The target was the ribosomal silencing factor RsfS from Bacillota.

Target sequence: MTKVEIIQKALEDKKATNIEVLDVAEQTSLADYFVVASCQSTVQVRASVDEIEEKLEEAGFEINHKEGYRGGSWILVDCGDVIVHVMQHEMREFYAIERLWDDVGNVDESEEE

Starting minibinder: GAEKELEKVLEEFRNSPSLMGRYVSFQMSTQLRNRLRKAGGDPKKREKIFKEHLENAERMREFVRKEEALQ

Structure prediction before any mutation:
């Protein structure tokens, strides 16, 4: 499984929602992919991040660092060429982050119009 | 105006010590660019866009600074 596929599976197993994969290699030097997901609580955010780390380590991938783990409302996981953002739903709505994602490299949206 | 103040906040994010802050800079700049393009140069639409992004950027700056302080 690719790094992105492992991350998606871990998020799905923890019942995260609105999982989006953004190919950003042509727009920024921060990463090749951003993976964004929503959770209902800080407990679920932390649990999802813990699952991601466990599954990546089992597959032999390294995690560089995390940001926001103590706060839990938005945790960034630096996986090198992939950066994962797991956010409490209220955080994502408050900053209108979903609309921003729709404007940035939203090739992961199945194009239906 | 709002455009100059927004540029100051985005520069702070661009220079953030955290990936979270630098991600915010990327995301907001991308959204701003797309919205300004769709506004087609209309000065009233552009000014509204700058004001909306400035309000969001100021709230996000407070959040990012708080998270950085917790680390």
């Amino acid at each position: 499984m690719t790094k992105v596929e492992i991350i998606q599976k871990a998020l799905e197993d923890k019942k995260a929602t609105n999982i989006e994969v953004l190919d950003v290699a042509e727009q920024t030097s921060l990463a090749d992919y951003f993976v964004v997901a929503s959770c209902q609580s800080t407990v679920q955010v932390r649990a999802s991040v813990d699952e991601i780390e466990e599954k990546l380590e089992e597959a032999g991938f390294e995690i560089n660092h995390k940001e926001g783990y103590r706060g839990g409302s938005w945790i960034l996981v630096d996986c090198g060429d992939v950066i994962v953002h797991v956010m409490q739903h209220e955080m994502r709505e408050f900053y209108a982050i979903e609309r921003l994602w729709d404007d940035v490299g939203n090739v992961d949206e199945s194009e239906e119009e | 105006g709002a455009e100059k103040e927004l540029e100051k906040v985005l520069e702070e994010f661009r220079n953030s010590p955290s990936l979270m802050g630098r991600y915010v800079s990327f995301q907001m700049s991308t959204q701003l660019r797309n919205r300004l393009r769709k506004a087609g140069g209309d000065p009233k639409k552009r000014e509204k866009i700058f004001k909306e992004h400035l309000e969001n950027a100021e709230r996000m700056r407070e959040f990012v600074r708080k998270e950085e302080a917790l680390q």

All structures and binding effects here came from computation, and none was measured.

As long as F26I/N56D was included, the binder was predicted to fall far short of its parent sequence, the starting design. Binder Phe26 had nestled among the target's Val24, Gln27, Thr28, Phe34 and Val104, whereas isoleucine only grazed that area. Binder Asp56 lost asparagine's hydrogen bond to the backbone of target Tyr95, and the binder shifted. Either loss could have been responsible.

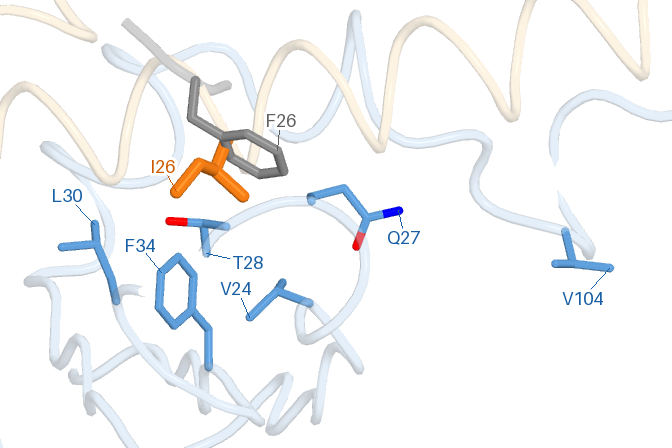
F26I is shown with the old side chain in gray, the new one in orange, and target residues including Val24, Gln27, Thr28 and Phe34 in blue. Only one of the repeated predictions is pictured each time, with dashes for its possible hydrogen bonds; some don't hold up in repeat predictions, and the text doesn't count them.

What was modeled next was F26W/Q27D, and it appeared to enhance binding. Binder Trp26 kept the contacts with target Val24, Gln27, Thr28 and Phe34, suggesting that a broad aromatic ring suited this patch. As the binder repositioned, its Asp27 traded glutamine's hydrogen bond to the backbone of target Leu100 for one to target Tyr95. Neither edit could be credited alone, and both were carried forward.

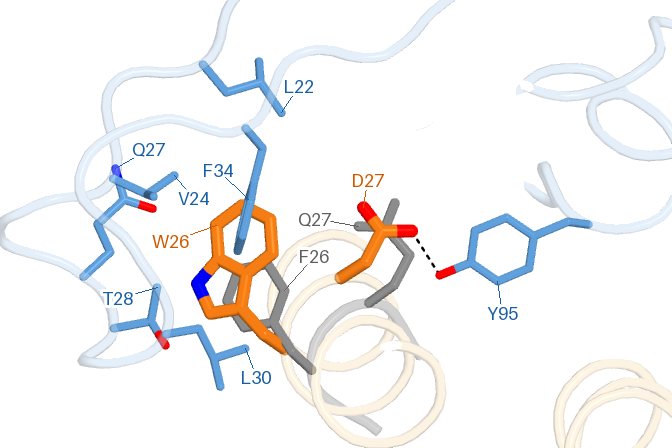
F26W/Q27D is shown with target Val24, Gln27, Thr28, Phe34 and Tyr95.

When L19V/R22E/Q31M/F63I was introduced into this new parent sequence, predicted binding was greatly weakened. Binder Leu19 had rested against target Leu76, Asp78 and Ile83, and binder Phe63 against target Trp74 and Met91. Smaller side chains may have covered those surfaces poorly, but the mutant could not be placed reliably, so the cause stayed uncertain.

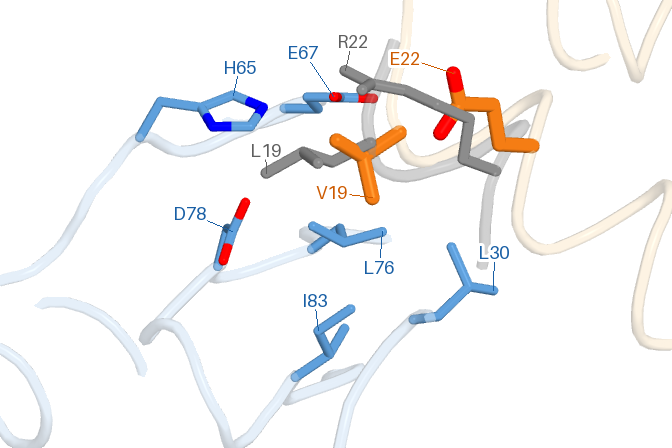
L19V/R22E is shown near target Leu30, Glu67, Leu76 and Ile83.

Under K48Y, predicted binding was essentially unaffected. Neither lysine nor tyrosine at this spot on the binder's third helix made lasting contact with the target, and the edit was not kept.

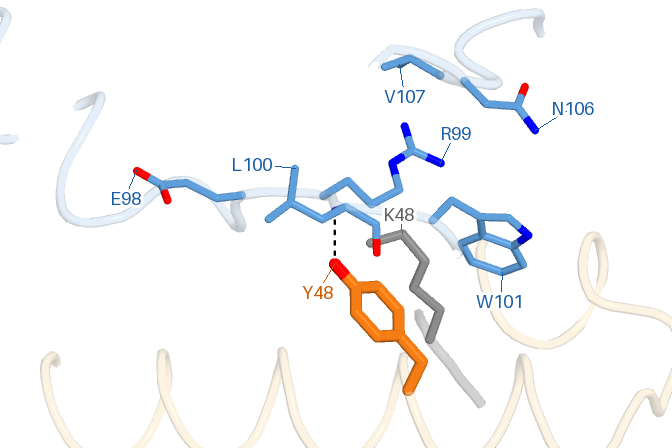
K48Y is shown with target Arg99, Leu100 and Trp101.

With M20N/M28V/K45Q/E52Y included, the binder was expected to underperform the parent sequence by a wide margin. Binder Met20 had lain against target Trp74 and Leu76 while its backbone bonded to target Glu67. Short, polar asparagine plausibly suited that greasy surface badly, although with several edits and no dependable structure, this remained a guess.

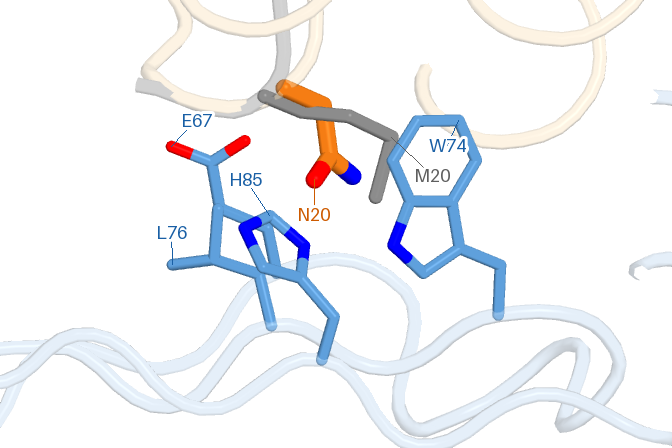
M20N is shown beside target Glu67, Trp74, Leu76 and His85.

The next mutant modeled was S18L/L19T/M28V/E52A, and it appeared to improve binding. Leu18, in the loop before the binder's second helix, leaned on target Glu67, which serine had only brushed. Binder Thr19 kept the backbone hydrogen bond to that glutamate and added another, as a hydroxyl beside a carboxylate can. The binder shifted, and its Val28 and Ala52 had no stable partners. The closer fit around target Glu67 may have explained the gain, and all four edits joined the parent sequence.

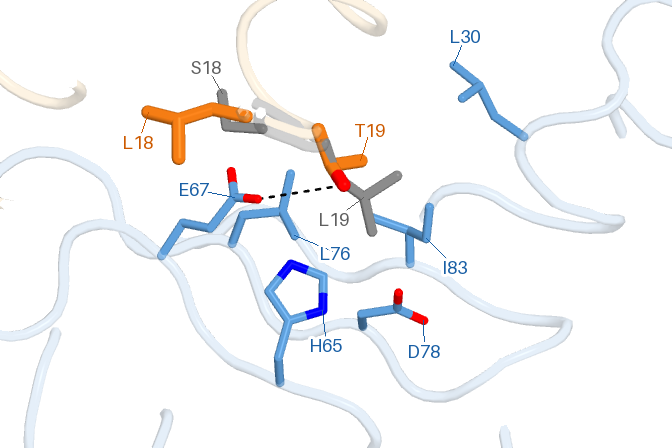
S18L/L19T is shown with target His65, Glu67 and Leu76.

When L18N/Y23F/V24M/A52F was introduced, computed binding dropped sharply. The contacts did not explain this. Binder Asn18 still met target Glu67, binder Met24 added target Tyr95, and binder Phe52 made no lasting contact. Binder Phe23 lacked tyrosine's hydroxyl but kept its neighbors, the target's Phe34, Trp74, His85 and Tyr95.

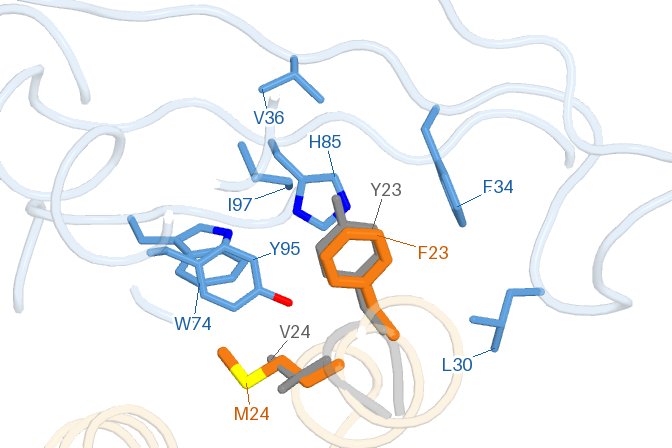
Y23F/V24M is shown among target Phe34, Trp74, His85 and Tyr95.

Under K38A/E67V, predicted binding was better, and both edits were kept. Binder position 38 stayed out of steady contact, and binder position 67 only skimmed target Gly68 before and after. The benefit may have been indirect, since binder Val24 now reached target Tyr95 and binder Gln71 bonded to the backbone of target Gly68.

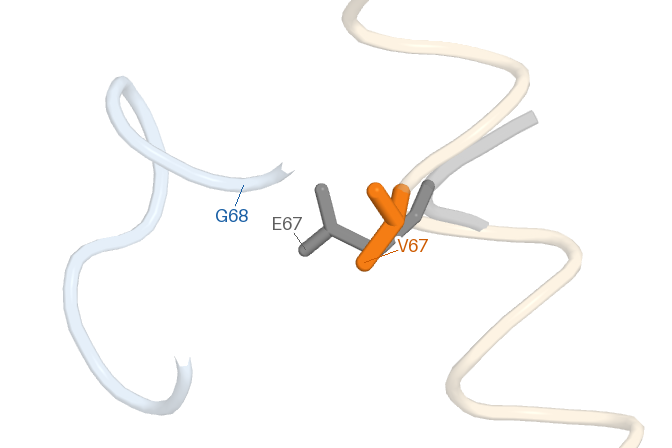
The binder's E67V edit is shown next to target Gly68.

With K48A/L70E included, the binder was predicted to track the parent sequence closely. Alanine removed the hydrogen bond from binder Lys48 to the backbone of target Asp108, and glutamate loosened the contact that binder Leu70 had made with target Arg70. These contacts seemed dispensable, but the edits were not adopted.

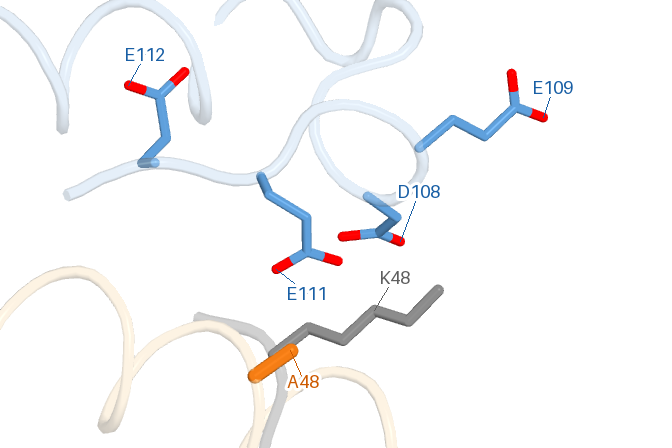
K48A is shown near target Asp108 and Glu109.

What was modeled in the following mutant was R35A/N56H, and it appeared to leave binding about the same. Binder Asn56 had touched target Ile97. Histidine also reached target Leu100 and bonded to the backbone of target Tyr95, while binder Ala35 gave up arginine's contact with target Trp101. The effects may have canceled, or both may have been small.

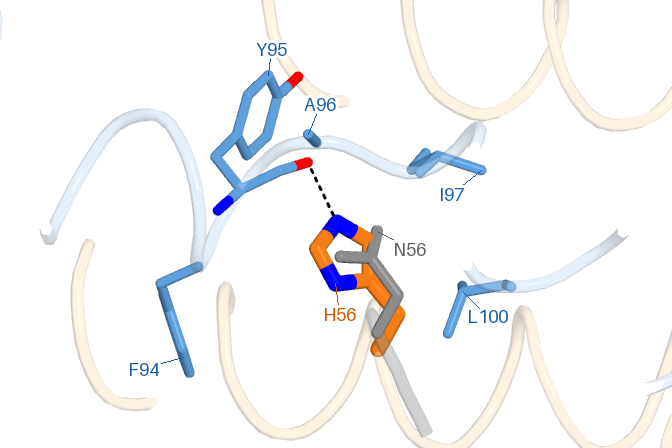
N56H is shown with target Tyr95, Ile97 and Leu100.

When N34K/L70E was introduced, predicted binding was left essentially unchanged. Binder position 34 had no consistent partner either way. Binder Glu70 again only grazed target Arg70, forming no salt bridge despite their opposite charges.

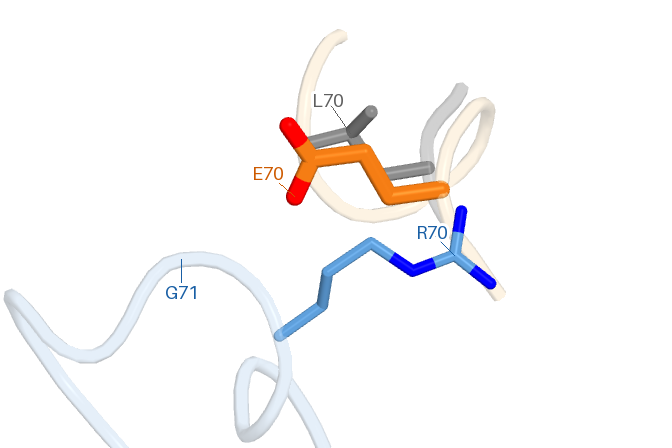
L70E is shown beside target Arg70 and Gly71.

Under I49V/N56H, computed binding was much the same. Binder His56 again bonded to the backbone of target Tyr95, while binder Val24 lost touch with that tyrosine and binder position 49 remained unengaged. Histidine had now brought no net gain in two different pairings.

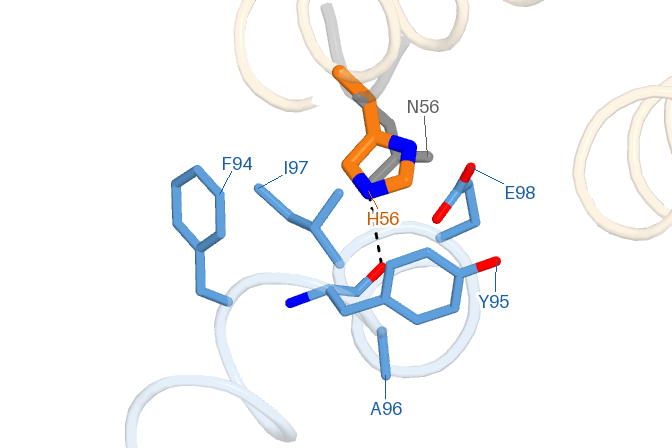
N56H is shown with target Phe94, Tyr95 and Ile97.

As long as N56Q was included, the binder was predicted to outbind the parent sequence, and this single edit was carried forward. Where asparagine had touched target Ile97, the longer glutamine bonded to the backbone of target Tyr95 and lay against target Leu100. Binder Arg35 and Ala52 settled onto target Ile97, and binder Glu55 onto target Leu100. Because histidine had also bonded to that backbone, the advantage probably lay in how the flexible amide fitted with its neighbors.

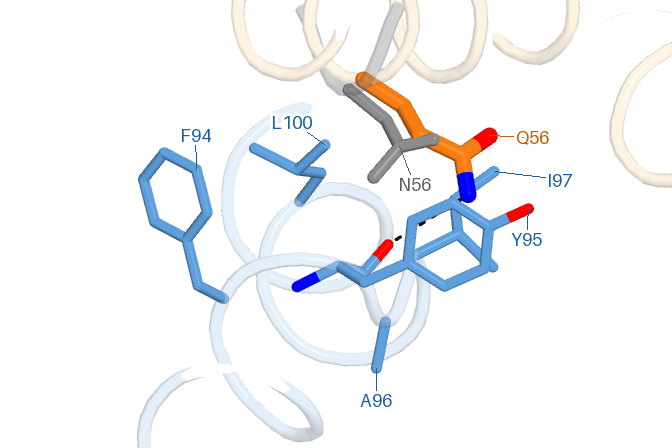
N56Q is shown with target Tyr95, Ile97 and Leu100.

Modeled next was H53Q/R59T, which appeared to impair binding. Binder Arg59 had bonded to the backbone of target Phe94 and reached target Leu100, whereas the short threonine merely rested on that phenylalanine. Binder Gln53 lost histidine's contact with target Ile97. The binder moved, and new salt bridges to target Arg99 and Asp102 evidently did not compensate.

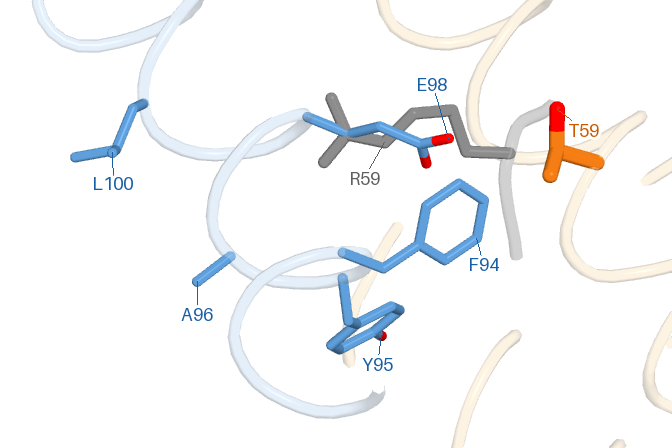
R59T is shown near target Phe94, Tyr95 and Leu100.

When I49V/H53F/Q56F/R59L was introduced, predicted binding hardly changed. Binder positions 56 and 59 lost their hydrogen bonds to the target backbone, and binder Val49 lost isoleucine's contact with target Trp101. However, both new phenylalanines covered target Ile97 and Leu100, so nonpolar contact may have made up the difference. The parent sequence stayed as it was.

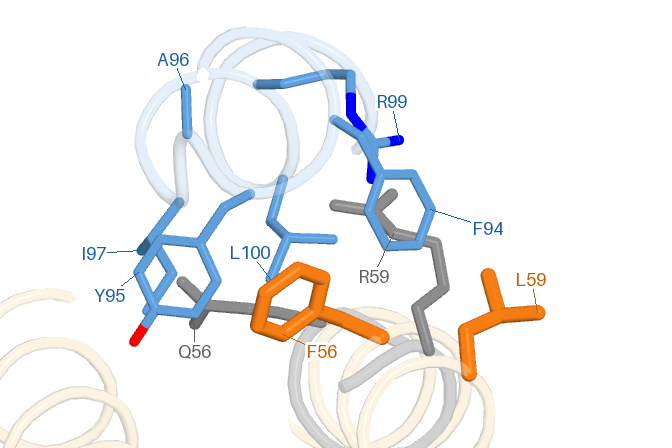
Q56F/R59L is shown against target Phe94, Tyr95, Ile97 and Leu100.

Under T19I/Y23L/W26F/M60V, modeled binding was far worse. Binder Leu23 no longer reached target Trp74 or His85, binder Phe26 left target Val24 and Phe34, and binder Val60 fell short of target Trp74 and Met91. Binder Ile19 gained contacts in the shifted arrangement, but shrinking three central side chains together probably cost much more.

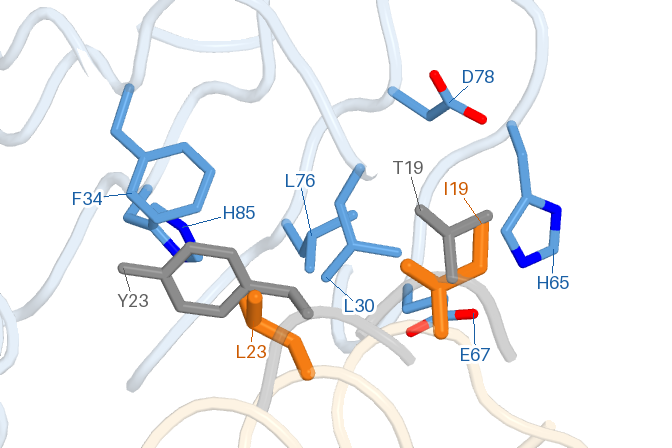
T19I/Y23L is shown with target Phe34, Glu67, Leu76 and His85.

With K48A/R59I included, the binder was expected to underperform the parent sequence. Binder Ile59 still touched target Phe94 but could not bond to its backbone, binder Ala48 lost lysine's contact with target Val104, and packing around target Ile97 loosened. Since K48A had been tolerated earlier, losing the arginine was the likelier cause.

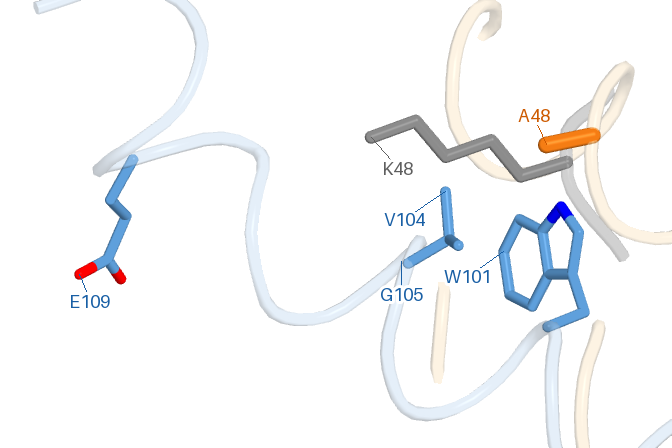
K48A is shown near target Trp101 and Val104.

What was modeled in this case was Q56F/F63W, and it appeared to weaken binding. Binder Phe56 lay on target Tyr95 and Ile97 without glutamine's hydrogen bond. Binder Trp63 kept target Trp74 and Met91 and added target Ser73, but binder Val24 lost target Trp74 and Tyr95. The bulkier rings may have disturbed nearby packing, though neither edit was tested alone.

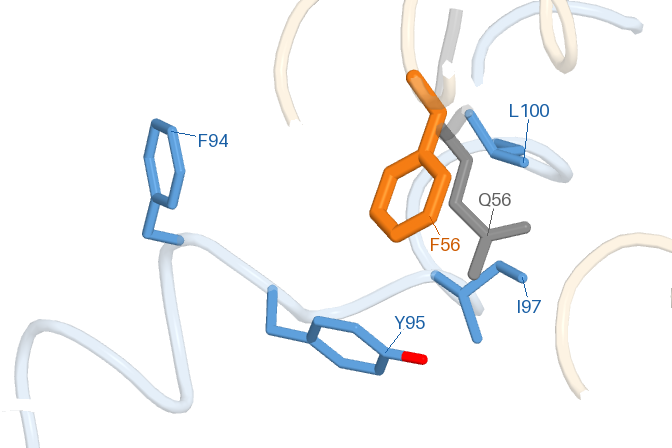
Q56F is shown with target Phe94, Tyr95, Ile97 and Leu100.

The best design overall was therefore the one that arose with N56Q. It carried S18L/L19T/F26W/Q27D/M28V/K38A/E52A/N56Q/E67V and was predicted to bind far better than the starting design, with a confidently modeled interface.

Final sequence: GAEKELEKVLEEFRNSPLTMGRYVSWDVSTQLRNRLRAAGGDPKKREKIFKAHLEQAERMREFVRKVEALQ

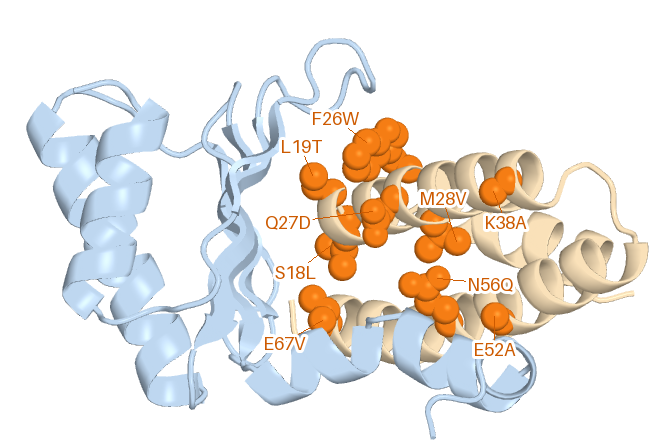
The final complex is shown with the target in pale blue, the binder in pale orange, and side chains that differ from the start as orange spheres.

Taken together, the predictions favored a binder that covered the exposed nonpolar surface of RsfS with large side chains. On the binder's second helix, that meant tyrosine at 23 against target Phe34, Trp74 and His85, tryptophan at 26 against target Val24, Thr28 and Phe34, and methionine at 20 against target Trp74 and Leu76. From the third helix, binder Met60 and Phe63 closed over target Trp74 and Met91. Most of this evidence came from combined edits, so it supported the group more firmly than any one member.

Around that core, the predictions favored well-placed polar groups: the backbone of binder Thr19 and Met20 facing target Glu67, binder Asp27 at target Tyr95, and the long donors Gln56 and Arg59 reaching from the binder to the backbone of target Tyr95 and Phe94. Only the glutamine's benefit was isolated. The models disfavored mutants that shrank the core side chains or put threonine or isoleucine at binder position 59, and extra bulk or new salt bridges did not reliably improve predicted binding.